Sequence changes in a nanobody directed at a Knr4/Smi1-like protein

The target is a Knr4/Smi1-like domain-containing protein from Snodgrassella.

Target sequence: MKHISKNDVINLIEQNQNLVDFGTAEDAVSTLHIKKAEDFLGLPFTDSYKWFLNHYTGGSICGDEIFSLYEGFDYYDSYNFNTDIAYSGDIVYHHIIKLKNKLRTDKQLFMFHSDIDGEFFFDYTKYENNECPIYIYWSEDESMFYAQNFLEFLYKRIKECQ

Starting nanobody (VHH), numbered sequentially along the chain: EVQLVESGGGLVQAGGSLRLSCAASGFTIRGYTATWYRQAPGKEREWVAAIGSAGIIDYADSVKGRFTISRDNSKNTVYLQMNSLKPEDTAVYYCNVVRFRGGKPTEEYWGQGTQVTVSS

The predicted pose of the binder on its target:
């Protein structure tokens, strides 16, 4: 794929509504919530990921959840107390758990999991122009390039589960 | 049509083991966060162990090291392996699953519970 536009993704979603279970812009978390998450992570969300949060909020592709921002999750309270696993689909929660267990680095922001294919993450060591490439750990120790940004990730993932 | 059914409870001596199962029918458990709770007579329901849709696991301090939660999506089932059981573990154990869409819970199911009794 040379370039995936927002319209390319919108059209693909519309044509494959049986494969996705996304929210809508009416359900989107507030700009304040996004900023709080970024401040806590010490990482700016990419433009393509924020576009998705604002238009679709979150949800799943073929039963696999894209990590998003859950209402009611208090990052500071959960960080200092027993974590409520009900927030395990929250991207900040996932990041905290990965760091707490020393499984990955603070420059790898995990955002999608597939039982078959593995764990997908934004590689912030390669953050540039408000975007990050996405890599996949398909085994415990090996990762590989998957997509140039979140728009390409969405497009490819939906195409692959057709 | 939709059901979530626990099994594997029973009477066991202290120090023994039991394996609880939580089987889903009428829906696919893949994509749900699964949680085991327990409730002893006269007590509030207590969170025990949970496994997220992406495989993140957490345990209550009281069972850490003794209990293991797992899931097998191909069998549409979640498990709780309980080792080194104590009389304090006596309770009805409940399975709960929650699915999220856009960061909001959209579906939640509870099982009817299975009794675990640990004799001294």
């Amino acid at each position: 794929m040379k370039h995936i536009s927002k319209n390319d993704v919108i059209n693909l979603i519309e044509q494959n509504q049986n494969l996705v279970d996304f929210g809508t812009a009416e359900d989107a978390v507030s700009t304040l919530h996004i900023k709080k998450a970024e401040d806590f992570l010490g990482l700016p969300f990419t433009d393509s990921y924020k576009w998705f949060l604002n238009h679709y909020t979150g949800g799943s592709i073929c039963g696999d959840e894209i990590f998003s921002l859950y209402e009611g999750f208090d990052y500071y309270d959960s960080y200092n107390f027993n974590t409520d696993i009900a927030y395990s689909g929250d991207i900040v929660y996932h990041h905290i758990i990965k760091l707490k267990n020393k499984l990955r680095t603070d420059k790898q922001l995990f955002m999608f999991h597939s039982d078959i294919d593995g764990e997908f993450f934004f590689d912030y060591t390669k953050y540039e122009n408000n975007e990050c490439p996405i890599y996949i750990y398909w085994s415990e120790d090996e990762s590989m390039f998957y997509a140039q940004n979140f728009l390409e990730f969405l497009y490819k993932r939906i195409k692959e589960c057709q | 049509e939709v059901q979530l059914v626990e099994s594997g409870g029973g009477l066991v001596q202290a120090g023994g083991s039991l394996r609880l199962s939580c089987a889903a029918s009428g829906f696919t458990i893949r994509g749900y966060t699964a949680t085991w709770y327990r409730q002893a007579p006269g007590k509030e329901r207590e969170w025990v162990a949970a496994i997220g849709s992406a495989g993140i696991i957490d345990y209550a301090d009281s069972v850490k090291g003794r209990f293991t939660i797992s899931r097998d999506n191909s069998k549409n089932t979640v498990y709780l392996q309980m080792n080194s059981l104590k009389p304090e573990d006596t309770a009805v154990y409940y399975c709960n699953v929650v699915r999220f869409r856009g960061g909001k819970p959209t579906e939640e199911y509870w099982g009817q519970g299975t009794q675990v009794t640990v004799s001294s």

None of these binders has been made or assayed, and all structures and effects on binding are computed predictions.

1. The first variant combines R30->S in the binder's CDR1 with G102->S in CDR3. What either original residue touches is unknown, because the starting design cannot be placed reliably on the target. The variant comes out behind in the prediction. Its placement is also uncertain, so no contact explains the result, and the starting sequence remains the working design.

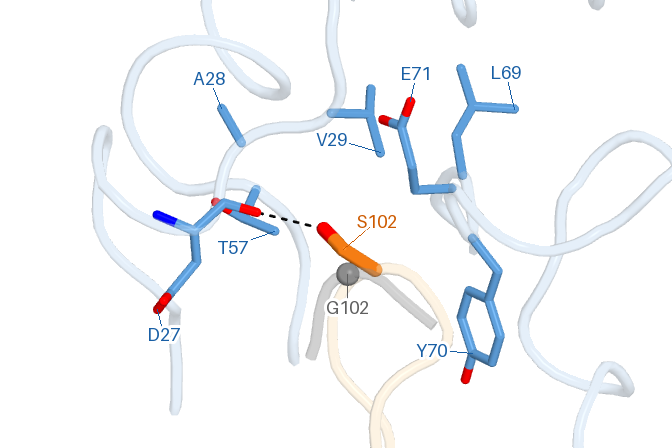
G102->S near target D27, T57 and Y70, with the old binder laid onto the new pose, the old side chain in gray, the new in orange and target residues in blue. Only one of the repeated predictions is pictured each time, with dashes for its possible hydrogen bonds; only those that persist from model to model count as bonds in the text.

2. G52->N and S53->A alter adjacent CDR2 residues, again without known partners. This variant is predicted to bind worse than the starting design and is set aside. With neither structure dependable, the cause stays open.

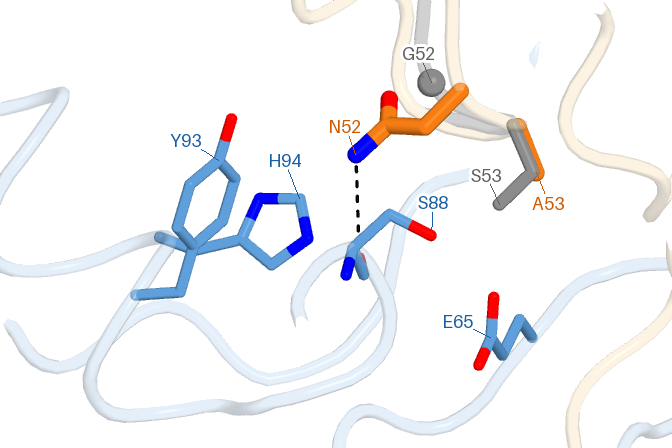
G52->N and S53->A beside target E65, S88, Y93 and H94.

3. D58->L replaces an acid in CDR2 with a hydrophobic side chain, and R101->K exchanges basic residues in CDR3. Neither old residue has assignable contacts. The variant is superior by the score and becomes the working design. A credible complex now emerges: L58 lies against target N82, T83, D84 and I85, while K101 rests on target D21 and F22 and forms a salt bridge with D21. Leucine plausibly suits this site because it covers target I85 without bringing a negative charge near target D84, although the pairing leaves each change's share unresolved.

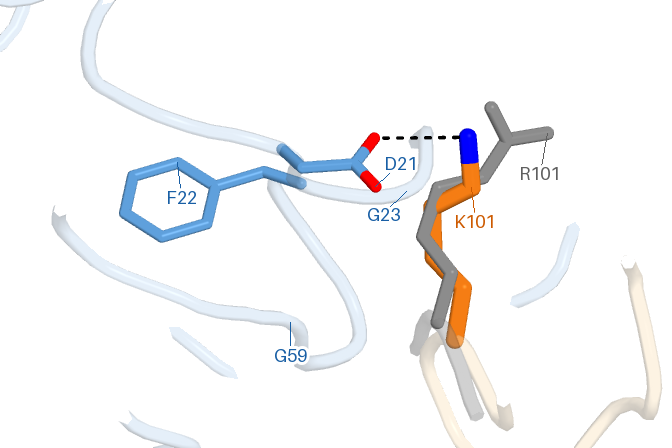
R101->K with target D21, F22, G23 and G59.

4. Two acids enter through T35->E in CDR1 and G103->D in CDR3. In the working design, T35 only grazes target I85, and G103 is similarly marginal at target Y70. The prediction puts the variant far behind, and it has no well-defined binding mode. Added negative charge may be poorly tolerated by a target surface already rich in acids.

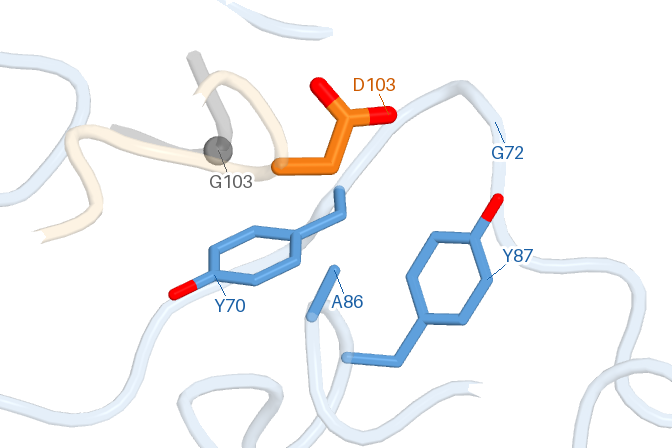
G103->D near target Y70, G72, A86 and Y87.

5. G52->I and G102->S give side chains to two binder glycines. G52 lightly brushes target I85 and S88, and G102 skims target T57, G58, G59, S68 and L69. Predicted binding is far worse, with no trustworthy placement. Faint contact need not mean spare room: either glycine may allow a close approach or a backbone shape that a larger residue prevents.

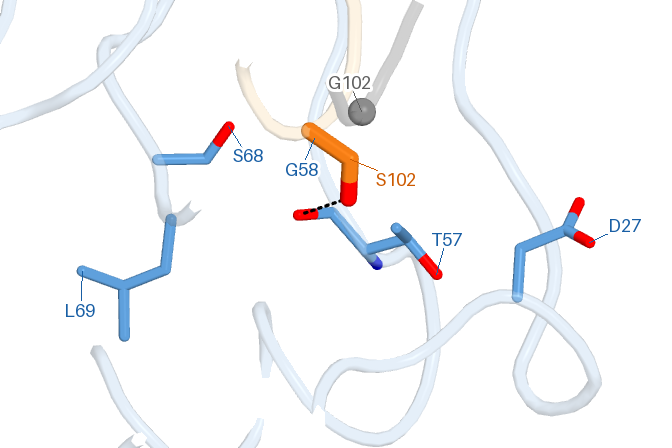
G102->S among target D27, T57, G58, S68 and L69.

6. L58->R puts a charge where the binder meets target N82 through I85, and F100->M removes the CDR3 ring resting on target A86. By the score, this variant is far inferior to the working design. Its orientation on the target is unresolved. Both changes disturb nonpolar packing, and either could account for the decline.

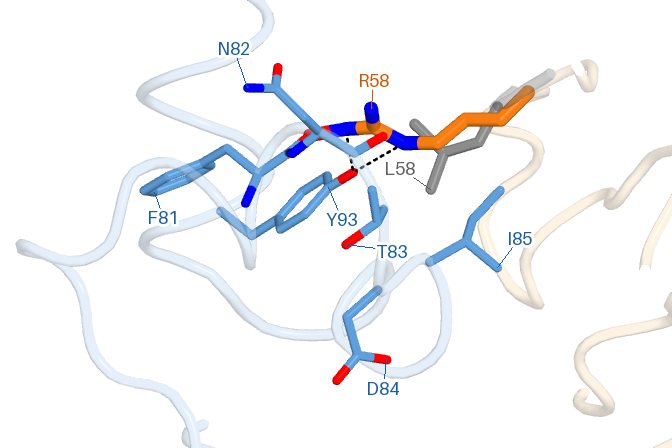
L58->R alongside target F81 through I85 and Y93.

7. S53->T adds a methyl group in CDR2, and I56->V shortens a nearby side chain. S53 hydrogen-bonds to target E65, while I56 contacts target I85, S88, Y93, H94 and I97. The variant comes out ahead in the prediction, and both changes are carried forward. T53 preserves the hydrogen bond, and V56 still meets target I85, S88 and Y93 but no longer packs against H94 or I97. These contacts do not explain the gain, though the loop may simply sit more comfortably.

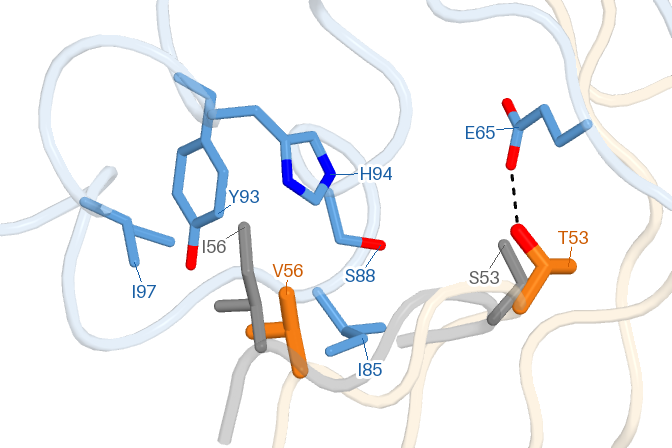
I56->V and S53->T with target E65, I85, S88, Y93, H94 and I97.

8. R99->G and K101->Y remove two positive charges from CDR3. Both old residues lie against target D21 and form salt bridges with it, and K101 also contacts target F22. The variant is predicted to bind far worse, and no reliable complex results. Losing the charge pairing with target D21 is a likely cause, though glycine could also loosen the loop.

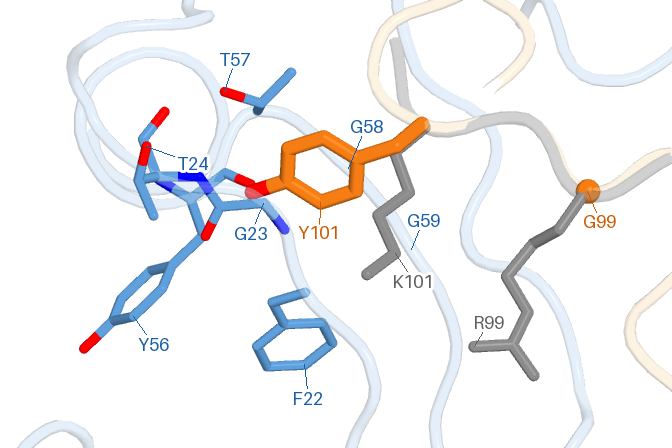
K101->Y and R99->G near target F22, G23 and T57, with the variant laid onto the earlier design's pose.

9. A50->T enlarges a CDR2 residue seated on target I85, while G103->L adds bulk where the binder just reaches target Y70. The pair falls far behind the working design in the prediction. New contacts cannot be assigned with confidence, but crowding at one or both of these small residues is a reasonable inference.

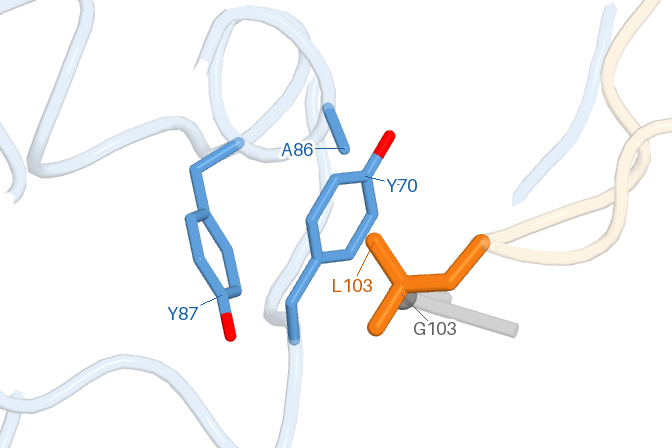
G103->L beside target Y70, A86 and Y87.

10. R30->G deletes a side chain that contacts target G63 and forms a salt bridge with target D64. With it, L58->D restores the starting acid against target N82 through I85. The result is far inferior by the score, and the binder's position becomes uncertain again. The variant presumably gives up an attraction to target D64 while acquiring a repulsion from target D84, but these effects cannot be separated.

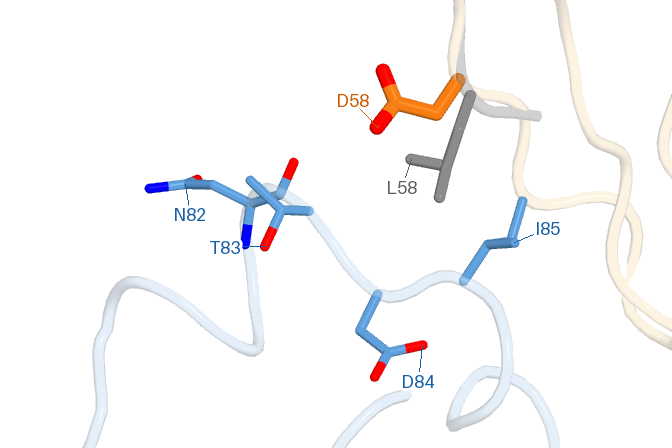
L58->D facing target N82, T83, D84 and I85.

11. I51->V trims a CDR2 residue in glancing contact with target I85, and K104->Y replaces a CDR3 lysine that lies against target D27 in a salt bridge. Binding is predicted to be far worse, and the variant lacks a dependable pose. Tyrosine cannot supply the charge pairing, which may matter, although the smaller residue at binder position 51 could also weaken the support beneath CDR2.

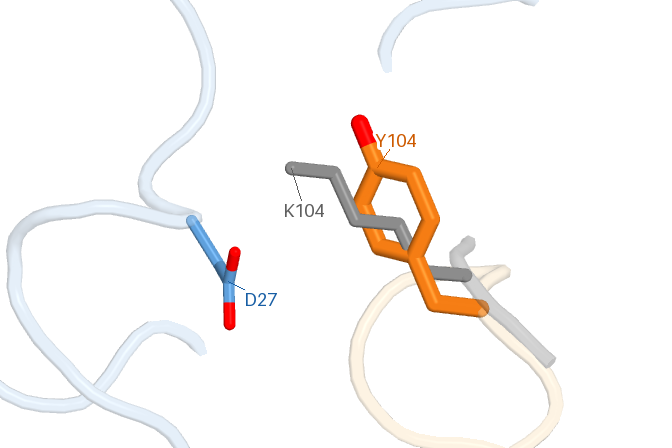
K104->Y next to target D27.

12. G52->N is now paired with L58->I. The glycine has only slight contact with target I85 and S88, whereas the leucine spans target N82 through I85. The variant comes out far behind in the prediction, although it retains a defined pose. N52 presses against target I85 and S88 and hydrogen-bonds to both the backbone and side chain of S88. However, I58 keeps only target I85, and binder V56 loses its packing against target I85 and S88. The new hydrogen bonds apparently fail to repay the packing lost across CDR2.

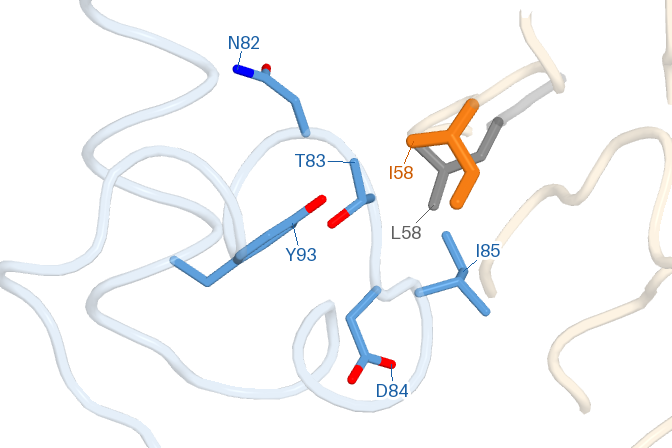
L58->I with target N82 through I85 and Y93.

13. K101->T and G103->K effectively move a lysine along CDR3. Beforehand, K101 contacts target F22 and pairs with target D21, while G103 scarcely meets target Y70. The variant is predicted to bind worse and is not retained. The binder shifts, with T101 hydrogen-bonding to target S68, and K103 contacting target D27 and A28 and making a backbone-to-backbone hydrogen bond with D27. Binder R30 gains packing with target D64 and a salt bridge to target D115, and binder T53 settles against target E65. Meanwhile, binder V56 and L58 lose their packing with target S88 and D84, respectively. The original charge pairing and CDR2 fit seem worth more than these replacements.

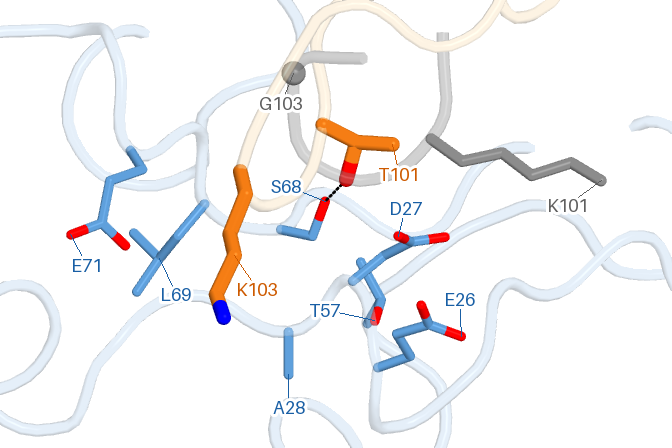
K101->T and G103->K among target D27, A28, T57 and S68.

14. R30->K and T33->Y both alter CDR1. R30 rests on target G63 and pairs with target D64, and T33 touches target I85. This variant is far superior by the score and becomes the working design. K30 keeps the arginine's interactions and adds a hydrogen bond to the backbone of target C62. Y33 lies across target E65, I85 and A86, hydrogen-bonding to E65 and to the backbone of target G89. Binder K101 also gains a hydrogen bond to the backbone of target F22. The improvement probably reflects broader packing and added polar bonds with the existing anchors intact, though both changes may contribute.

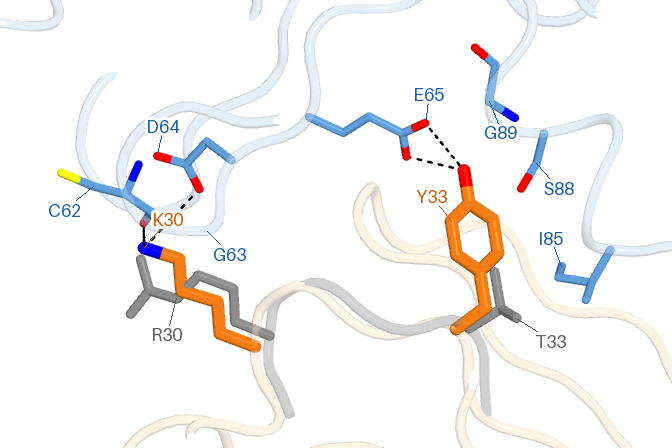
T33->Y and R30->K with target C62 through E65, I85 and G89.

15. Y33->V removes the ring that covers target E65, I85 and A86 and the hydrogen bonds to target E65 and G89. K101->R replaces the lysine engaged with target D21, F22 and G23. The variant comes out behind the working design in the prediction. V33 reaches only target I85, whereas R101 reproduces the lysine's packing, salt bridge and backbone hydrogen bond. The contacts thus suggest a cost to losing the tyrosine, although that change is not tested alone.

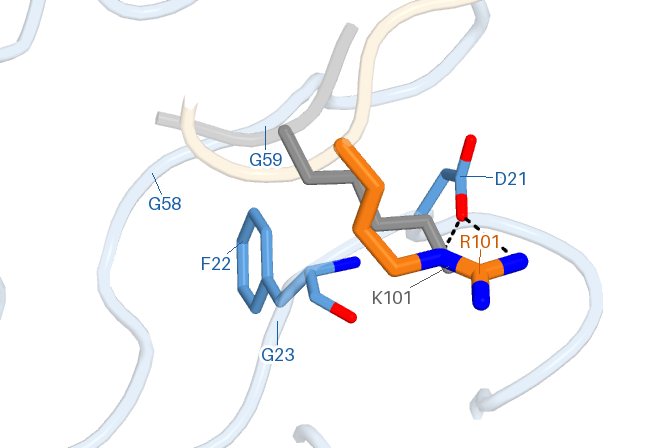
K101->R near target D21, F22, G23, G58 and G59.

The best design overall is variant 14, which carries R30->K, T33->Y, S53->T, I56->V, D58->L and R101->K. It is predicted to bind far better than the starting nanobody, and its interface is modelled with confidence.

Final sequence: EVQLVESGGGLVQAGGSLRLSCAASGFTIKGYYATWYRQAPGKEREWVAAIGTAGVILYADSVKGRFTISRDNSKNTVYLQMNSLKPEDTAVYYCNVVRFKGGKPTEEYWGQGTQVTVSS

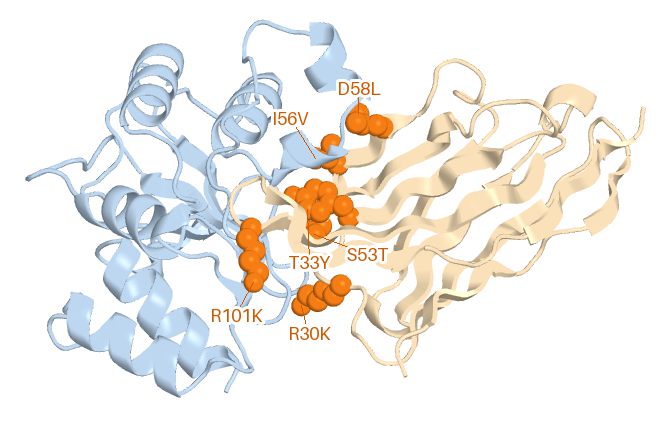
The final complex, with the target in pale blue, the binder in pale orange and side chains that differ from the start as orange spheres.

The predictions favor a binder that packs closely around target I85 and offers positive charges to the target's acids. On the binder, the packing comes from a small A50, a compact V56 and leucine at position 58, together with a tyrosine at 33 that combines a broad ring with hydrogen bonding. Binder W47, F100 and A54 extend this surface onto target T83, A86, and F67 with H113, respectively, and a hydroxyl at binder position 53 suits target E65. Basic side chains are favored at binder position 30, opposite target D64, at 99 and 101, opposite target D21, and probably at 104, which in the final model touches target D27 without a salt bridge.

Because the changes come in pairs, the cautions for individual positions are inferences. The predictions disfavor removing those basic residues, placing acids at binder positions 35, 58 or 103, replacing L58 even with isoleucine, shrinking Y33, and enlarging A50 or the glycines at 52, 102 and 103. They favor additional hydrogen bonds when the established packing survives.